# Designing a minibinder for a bacterial VOC family protein

The target is a VOC family protein from bacteria: MSFAMHATKLVVRDVPAAERFYTGLGLKLVSRNIGGEGDVHQEQSWLSVTGDMTSHVLILTRFVELPPPPNPTYPGEIWLCFMVPDVDEAIAGIEAAGGKTRRAGEDRPEHAVRAAVVTDPEGHVLELVGPMKAGG

The starting minibinder is: SEAVKELAKPFIQKALDIIVEKNIKKEEDAEKLIKKMVSLAKKEAEKTGKEGLYEEAKELIIAMIAKILVLLYN

Structure prediction before any mutation:
Amino acid sequence: MSFAMHATKLVVRDVPAAERFYTGLGLKLVSRNIGGEGDVHQEQSWLSVTGDMTSHVLILTRFVELPPPPNPTYPGEIWLCFMVPDVDEAIAGIEAAGGKTRRAGEDRPEHAVRAAVVTDPEGHVLELVGPMKAGG
Amino acid sequence: SEAVKELAKPFIQKALDIIVEKNIKKEEDAEKLIKKMVSLAKKEAEKTGKEGLYEEAKELIIAMIAKILVLLYN
Repeated sequence: MSFAMHATKLVVRDVPAAERFYTGLGLKLVSRNIGGEGDVHQEQSWLSVTGDMTSHVLILTRFVELPPPPNPTYPGEIWLCFMVPDVDEAIAGIEAAGGKTRRAGEDRPEHAVRAAVVTDPEGHVLELVGPMKAGG
Repeated sequence: SEAVKELAKPFIQKALDIIVEKNIKKEEDAEKLIKKMVSLAKKEAEKTGKEGLYEEAKELIIAMIAKILVLLYN
């Protein structure tokens, strides 16, 4: 087995609500499961771009027998960066799903992308990257 | 590698579903599941003329089942 970064566990307070948010963003459900015992007893939702294990898996997890950590405050600790087909459309969907915009979509011509910074409903920071919209 | 992923993918998903449904934890049960999935992948490779992809698909299936068990139970 070679070195790889295959999965990210994101600790959330509400797994079903987080699942609805992240699938609304464009991720696909791979599995819902509950497993482990004691301080690793976890309720989980597994999501990926492909809906299977052949792409990076975002695992939304709640530790059943532990108090949840407080919601992060900006800038948090980790930013999840998503490539999206349309940054402004993604922002609209995120706001409708209970997320919040931190930095509005902005074209970055030096990198030929449009970028935005948002949060999920629990305050986890996401960066959205996609095609430029400003007229060439 | 995309062709290898396409061959392996259904059997990785079947393994995940079985592990979750049957709460598979023990090494002996995991080994039996691996053998079953690898056997089905070999049959599929033969059926579809993809025998050249089988060894890589086998390695991927084995690795992913191990990862599934770690991610589920830790």

All structures and binding outcomes here are computed predictions, not measurements.

1. Q: In the starting design, our first reference, binder Q13 on helix 1 only grazes target V30, G51 and D52. Is Q13R likely to reinforce the interaction? A: No, predicted binding stays about the same, and the reference stands. Arginine hydrogen-bonds to the backbone of target V30 and G51, but these bonds bring no evident benefit.

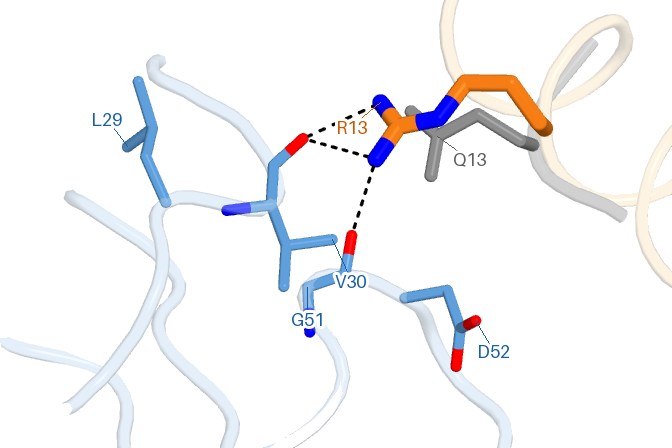
Q13R, with the old side chain in gray, the new one in orange, and target L29, V30, G51 and D52 in blue. These views use one predicted model apiece and draw its polar contacts as dashes; the discussion ignores those that don't recur across predictions.

2. Q: Binder M64, on helix 3, rests against target H6 and M53. Would dropping M64Y from the panel mean missing a better binder? A: No, it is predicted to bind about as well, so M64 stays. Tyrosine keeps the contact with target M53 and loses H6, suggesting that the latter matters little to this position.

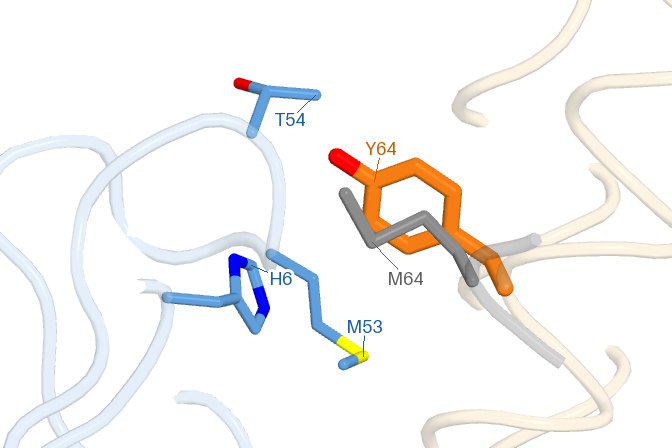
M64Y beside target H6, M53 and T54.

3. Q: Does M64S, which shortens that same side chain beside target H6 and M53, make the binder less effective? A: No, it is modelled as about equally effective, and the reference is unchanged. Serine makes no lasting target contact, but binder K67 gains a hydrogen bond to target H6, which may compensate.

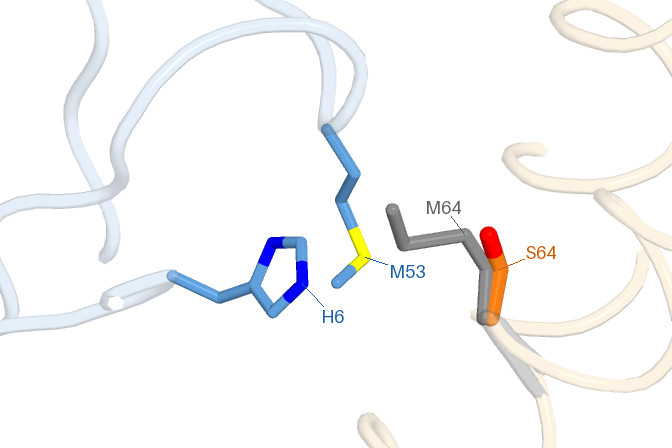
M64S with target H6 and M53.

4. Q: Binder L72, on helix 3, lies against target N33 and W46. Which binds more tightly, the L72F variant or the reference? A: Neither; the predictions look equivalent, and L72 stays. Phenylalanine leaves target W46 and spreads over N33, I34 and G35, apparently an even trade.

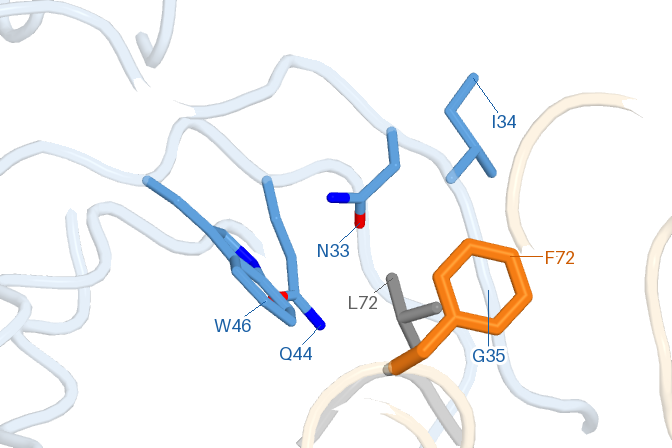
L72F among target N33, I34, G35, Q44 and W46.

5. Q: Binder I12, on helix 1, touches target M53. Is I12F likely to strengthen the interaction? A: Yes, binding is predicted to strengthen, and this variant becomes the reference. The larger ring reaches both M53 and T54 on the target. Binder Q13 also settles against target D52 and hydrogen-bonds to the M53 backbone, while binder K67 bonds to target H6. Phenylalanine probably seats helix 1 more snugly against this target loop.

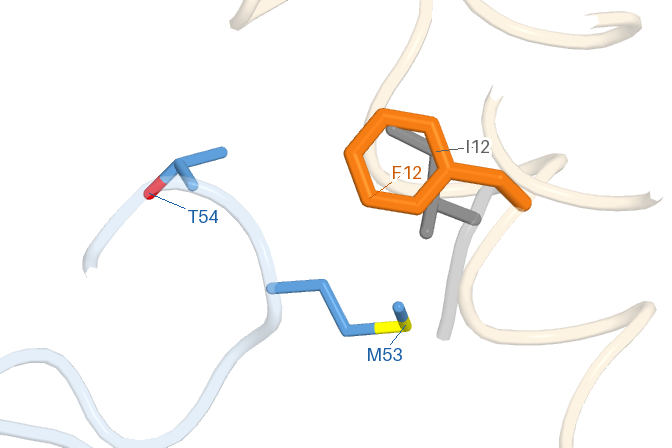
I12F next to target M53 and T54.

6. Q: Binder F12 now covers target M53 and T54. Would leaving out F12Y mean missing a better binder? A: No, leave it out; predicted binding declines. Tyrosine only brushes those two residues, and a backbone hydrogen bond from binder N74 to target K9 disappears. The added hydroxyl, which is costly to bury without a partner, may keep the ring from settling.

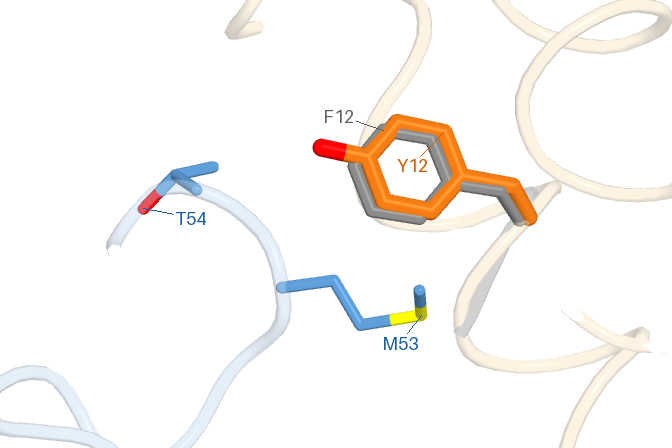
F12Y next to target M53 and T54.

7. Q: Does L72R, replacing the binder leucine that meets target N33 and W46, make the binder less effective? A: Yes, it is predicted to be less effective and is set aside. Arginine touches target N33 and G35 and hydrogen-bonds to the I34 backbone, but gives up W46. The new bond may not repay the lost nonpolar contact, whereas phenylalanine had a broad ring to offer in exchange.

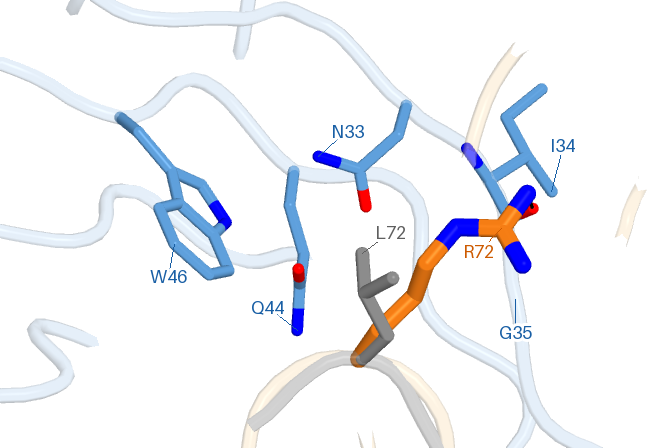
L72R among target N33, I34, G35, Q44 and W46.

8. Q: In the current reference, binder M64 leans on target M53 alone. Which binds more tightly, the M64A variant or the reference? A: The reference does, by prediction. Alanine scarcely reaches target M53, binder F12 loses its contact there, and binder K9 and Q13 no longer nestle against target D52. Since serine was tolerated before I12F, methionine may have become important as a support for the arrangement around F12.

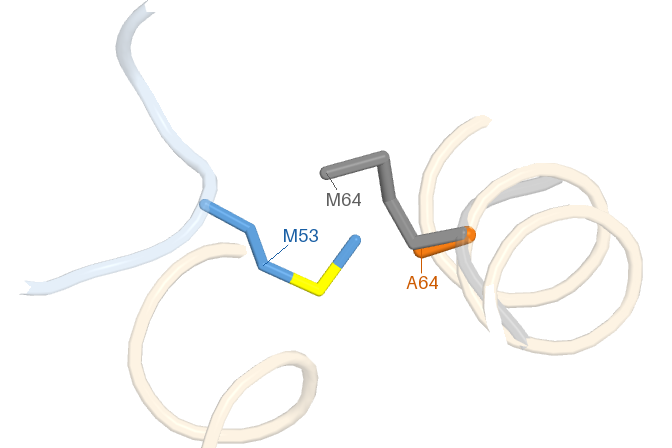
M64A with target M53.

9. Q: Binder M37, on helix 2, has no consistent contact with the target. Is M37I likely to reinforce the interaction? A: No, it is predicted to undermine it, so M37 stays. Isoleucine makes no lasting contact either. Binder Q13 gains a bond to the target V30 backbone, but packing is lost between binder F12 and target M53, and between binder K9 and Q13 and target D52. The branched side chain may shift helix 1 indirectly.

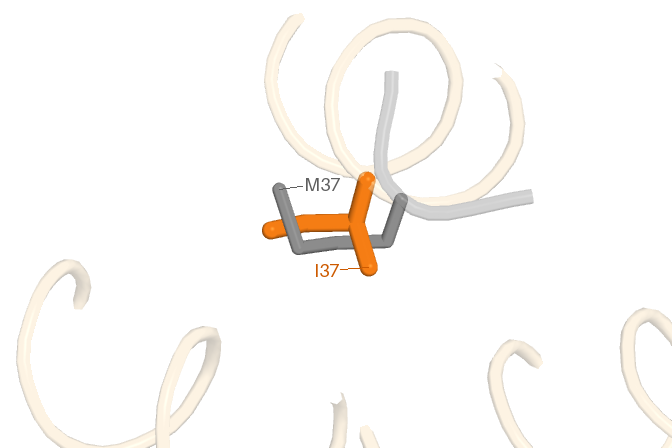
M37I, with no target residue near enough to be drawn.

10. Q: M64Q puts a polar side chain where the binder's methionine meets target M53. Would skipping it mean missing a better binder? A: No, skip it; modelled binding weakens. Glutamine still touches target M53, so the contacts do not explain the decline. An amide may simply suit the neighborhood of binder F12 less well.

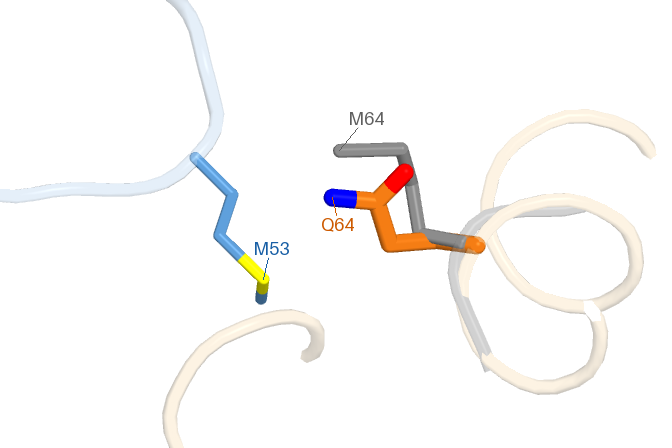
M64Q with target M53.

11. Q: Binder Y73, at the end of helix 3, lies on target G35. Does Y73N make the binder less effective? A: No, it is predicted to be more effective and becomes the reference. Asparagine hydrogen-bonds to the target G36 backbone, and the backbone of binder L72 bonds to target Q44. Binder K67 trades its bond to target H6 for contact with M1. Glycines leave their backbone accessible, which likely suits a small amide better than a ring.

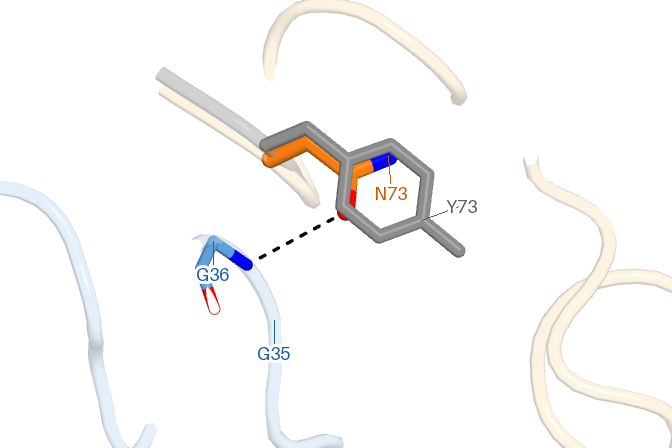
Y73N beside target G35 and G36.

12. Q: Binder Q13 now touches target D52 and hydrogen-bonds to the M53 backbone. In this setting, which binds more tightly, the Q13R variant or the reference? A: The prediction favors the reference. Arginine again bonds to the backbone of target V30 and G51, while binder K9 loses packing with target D52, and binder I68 with target M53. This once neutral substitution probably costs more now that glutamine has useful contacts to lose.

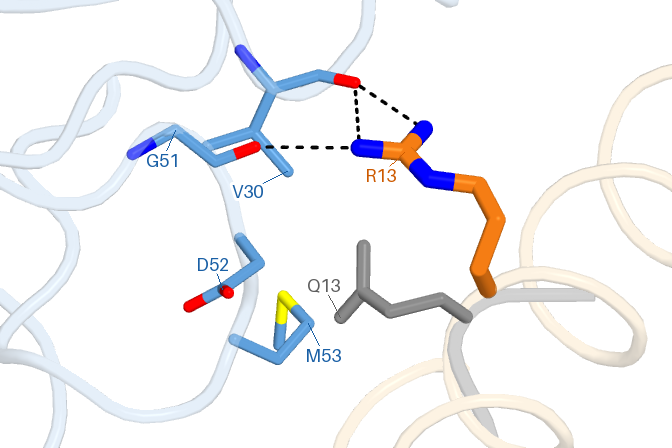
Q13R with target V30, G51, D52 and M53.

13. Q: Binder L72 touches target N33 and W46, and its backbone bonds to target Q44. Is L72K likely to reinforce the interaction? A: Yes, predicted binding improves, making this variant the reference. Lysine keeps all three contacts and adds a hydrogen bond to the target I34 backbone, although binder I68 loses touch with target M53. Its carbon chain apparently stands in for leucine while its amine makes the bond. Arginine, tried before Y73N, made that bond but left target W46.

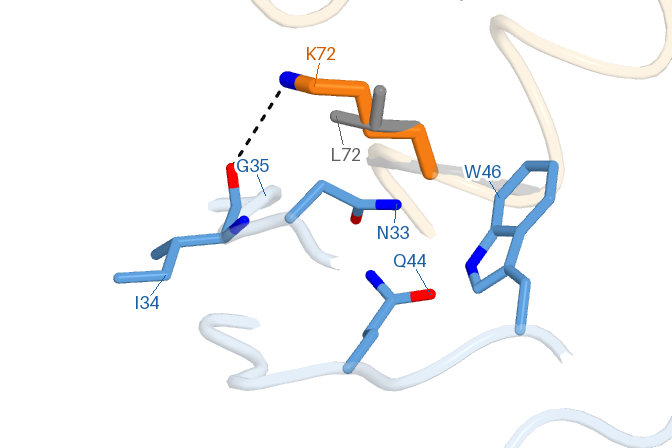
L72K among target N33, I34, G35, Q44 and W46.

14. Q: Binder V20, on helix 1, sits against target N33. Would dropping V20E mean missing a better binder? A: No, drop it; predicted binding falls sharply. Glutamate hydrogen-bonds to target S31 instead, and binder K72 comes off target W46, though binder L71 gains a backbone bond to target Q44. The new bonds probably cannot pay for lost packing and a partly buried charge.

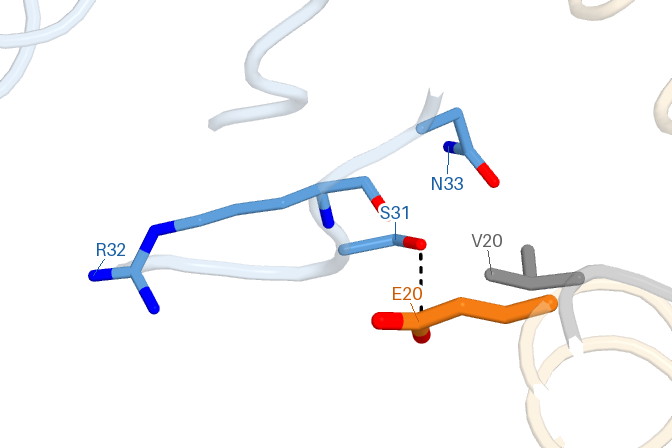
V20E beside target S31, R32 and N33.

15. Q: Binder L16, on helix 1, fits against target S31, W46 and M53. Does L16I make the binder less effective? A: No, it is computed to be about equally effective, and L16 stays. Isoleucine retains only target M53, which suggests that nonpolar bulk matters more here than the exact contacts.

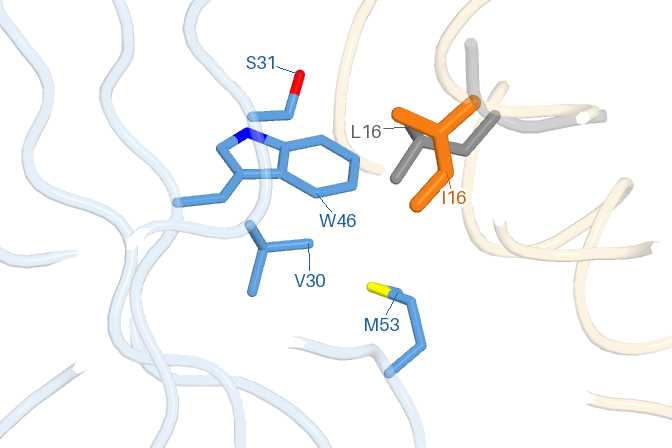
L16I among target V30, S31, W46 and M53.

16. Q: L16E replaces the same binder leucine facing target S31, W46 and M53. Which binds more tightly, this variant or the reference? A: The reference, by a wide predicted margin. Glutamate exchanges all that packing for a hydrogen bond to target S31. Despite gains at binder I68 and L71, binder K9, F12 and Q13 each lose a contact along target D52 to T54. A charge likely fits poorly in this greasy spot and unsettles its neighbors.

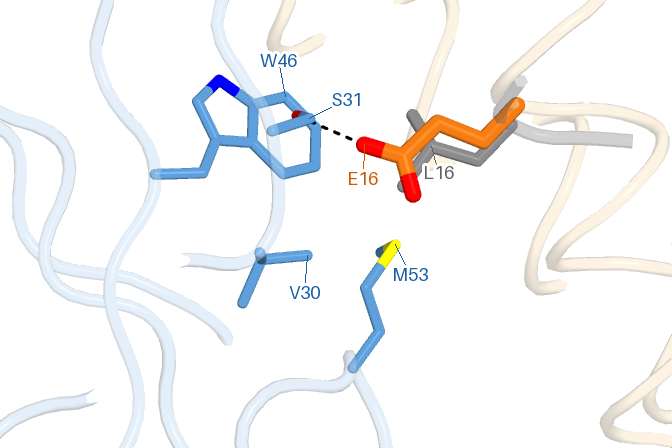
L16E among target V30, S31, W46 and M53.

17. Q: Binder N73 hydrogen-bonds to the target G36 backbone. Is N73F likely to strengthen the interaction? A: No, it is expected to weaken it, so N73 stays. Phenylalanine lies on target G35, as tyrosine did, and the bond is gone. Binder K72 also loses target Q44 and W46, which gains at binder I68 and L71 apparently cannot offset. Again, this loop seems to prefer a small polar partner.

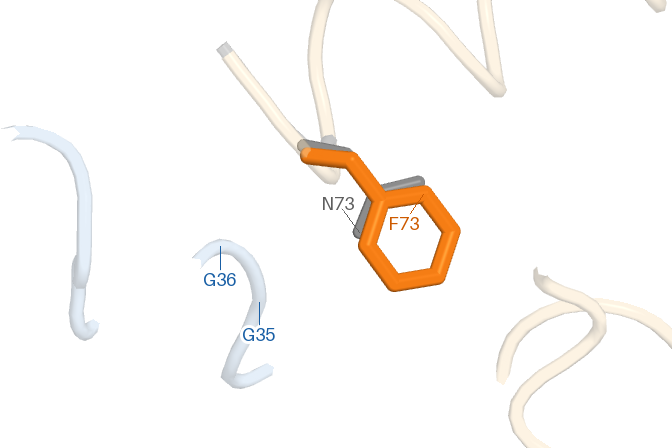
N73F beside target G35 and G36.

The best design carries I12F, L72K and Y73N. It is predicted to bind far better than the start, with a confidently modelled interface.

Its sequence is: SEAVKELAKPFFQKALDIIVEKNIKKEEDAEKLIKKMVSLAKKEAEKTGKEGLYEEAKELIIAMIAKILVLKNN

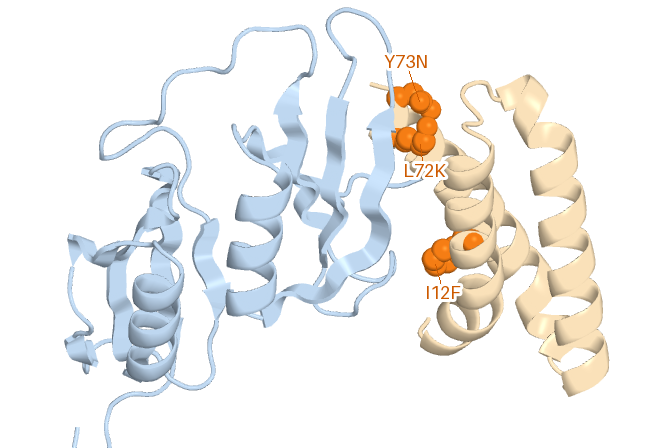
The final complex, with the target in pale blue, the binder in pale orange, and the side chains that differ from the start as orange spheres.

So what does this target want? The predictions favor a nonpolar center, with binder F12, L16, M64, I68 and L71 gathered around target W46 and M53, and binder V20 against target N33. Binder position 12 does best with phenylalanine, ahead of isoleucine or tyrosine, while position 16 accepts leucine or isoleucine. Once F12 is present, glutamine is favored at 13 and methionine at 64, even though both positions looked tolerant beforehand.

Around that center, the predictions favor polar groups that reach the target's backbone. Binder K72 bonds to target I34 while still covering W46, and binder N73 bonds to target G36. Salt bridges from binder K9 to target D52 and from binder K25 to target E37 appear in both the starting and final models, though no variant tests them directly.

Above all, the predictions argue against glutamate at binder positions 16 and 20. They also disfavor arginine at 72, an aromatic ring at 73, and isoleucine at 37, away from the interface. In these models, a new hydrogen bond tends to help when the packing around target W46 and M53 stays largely intact.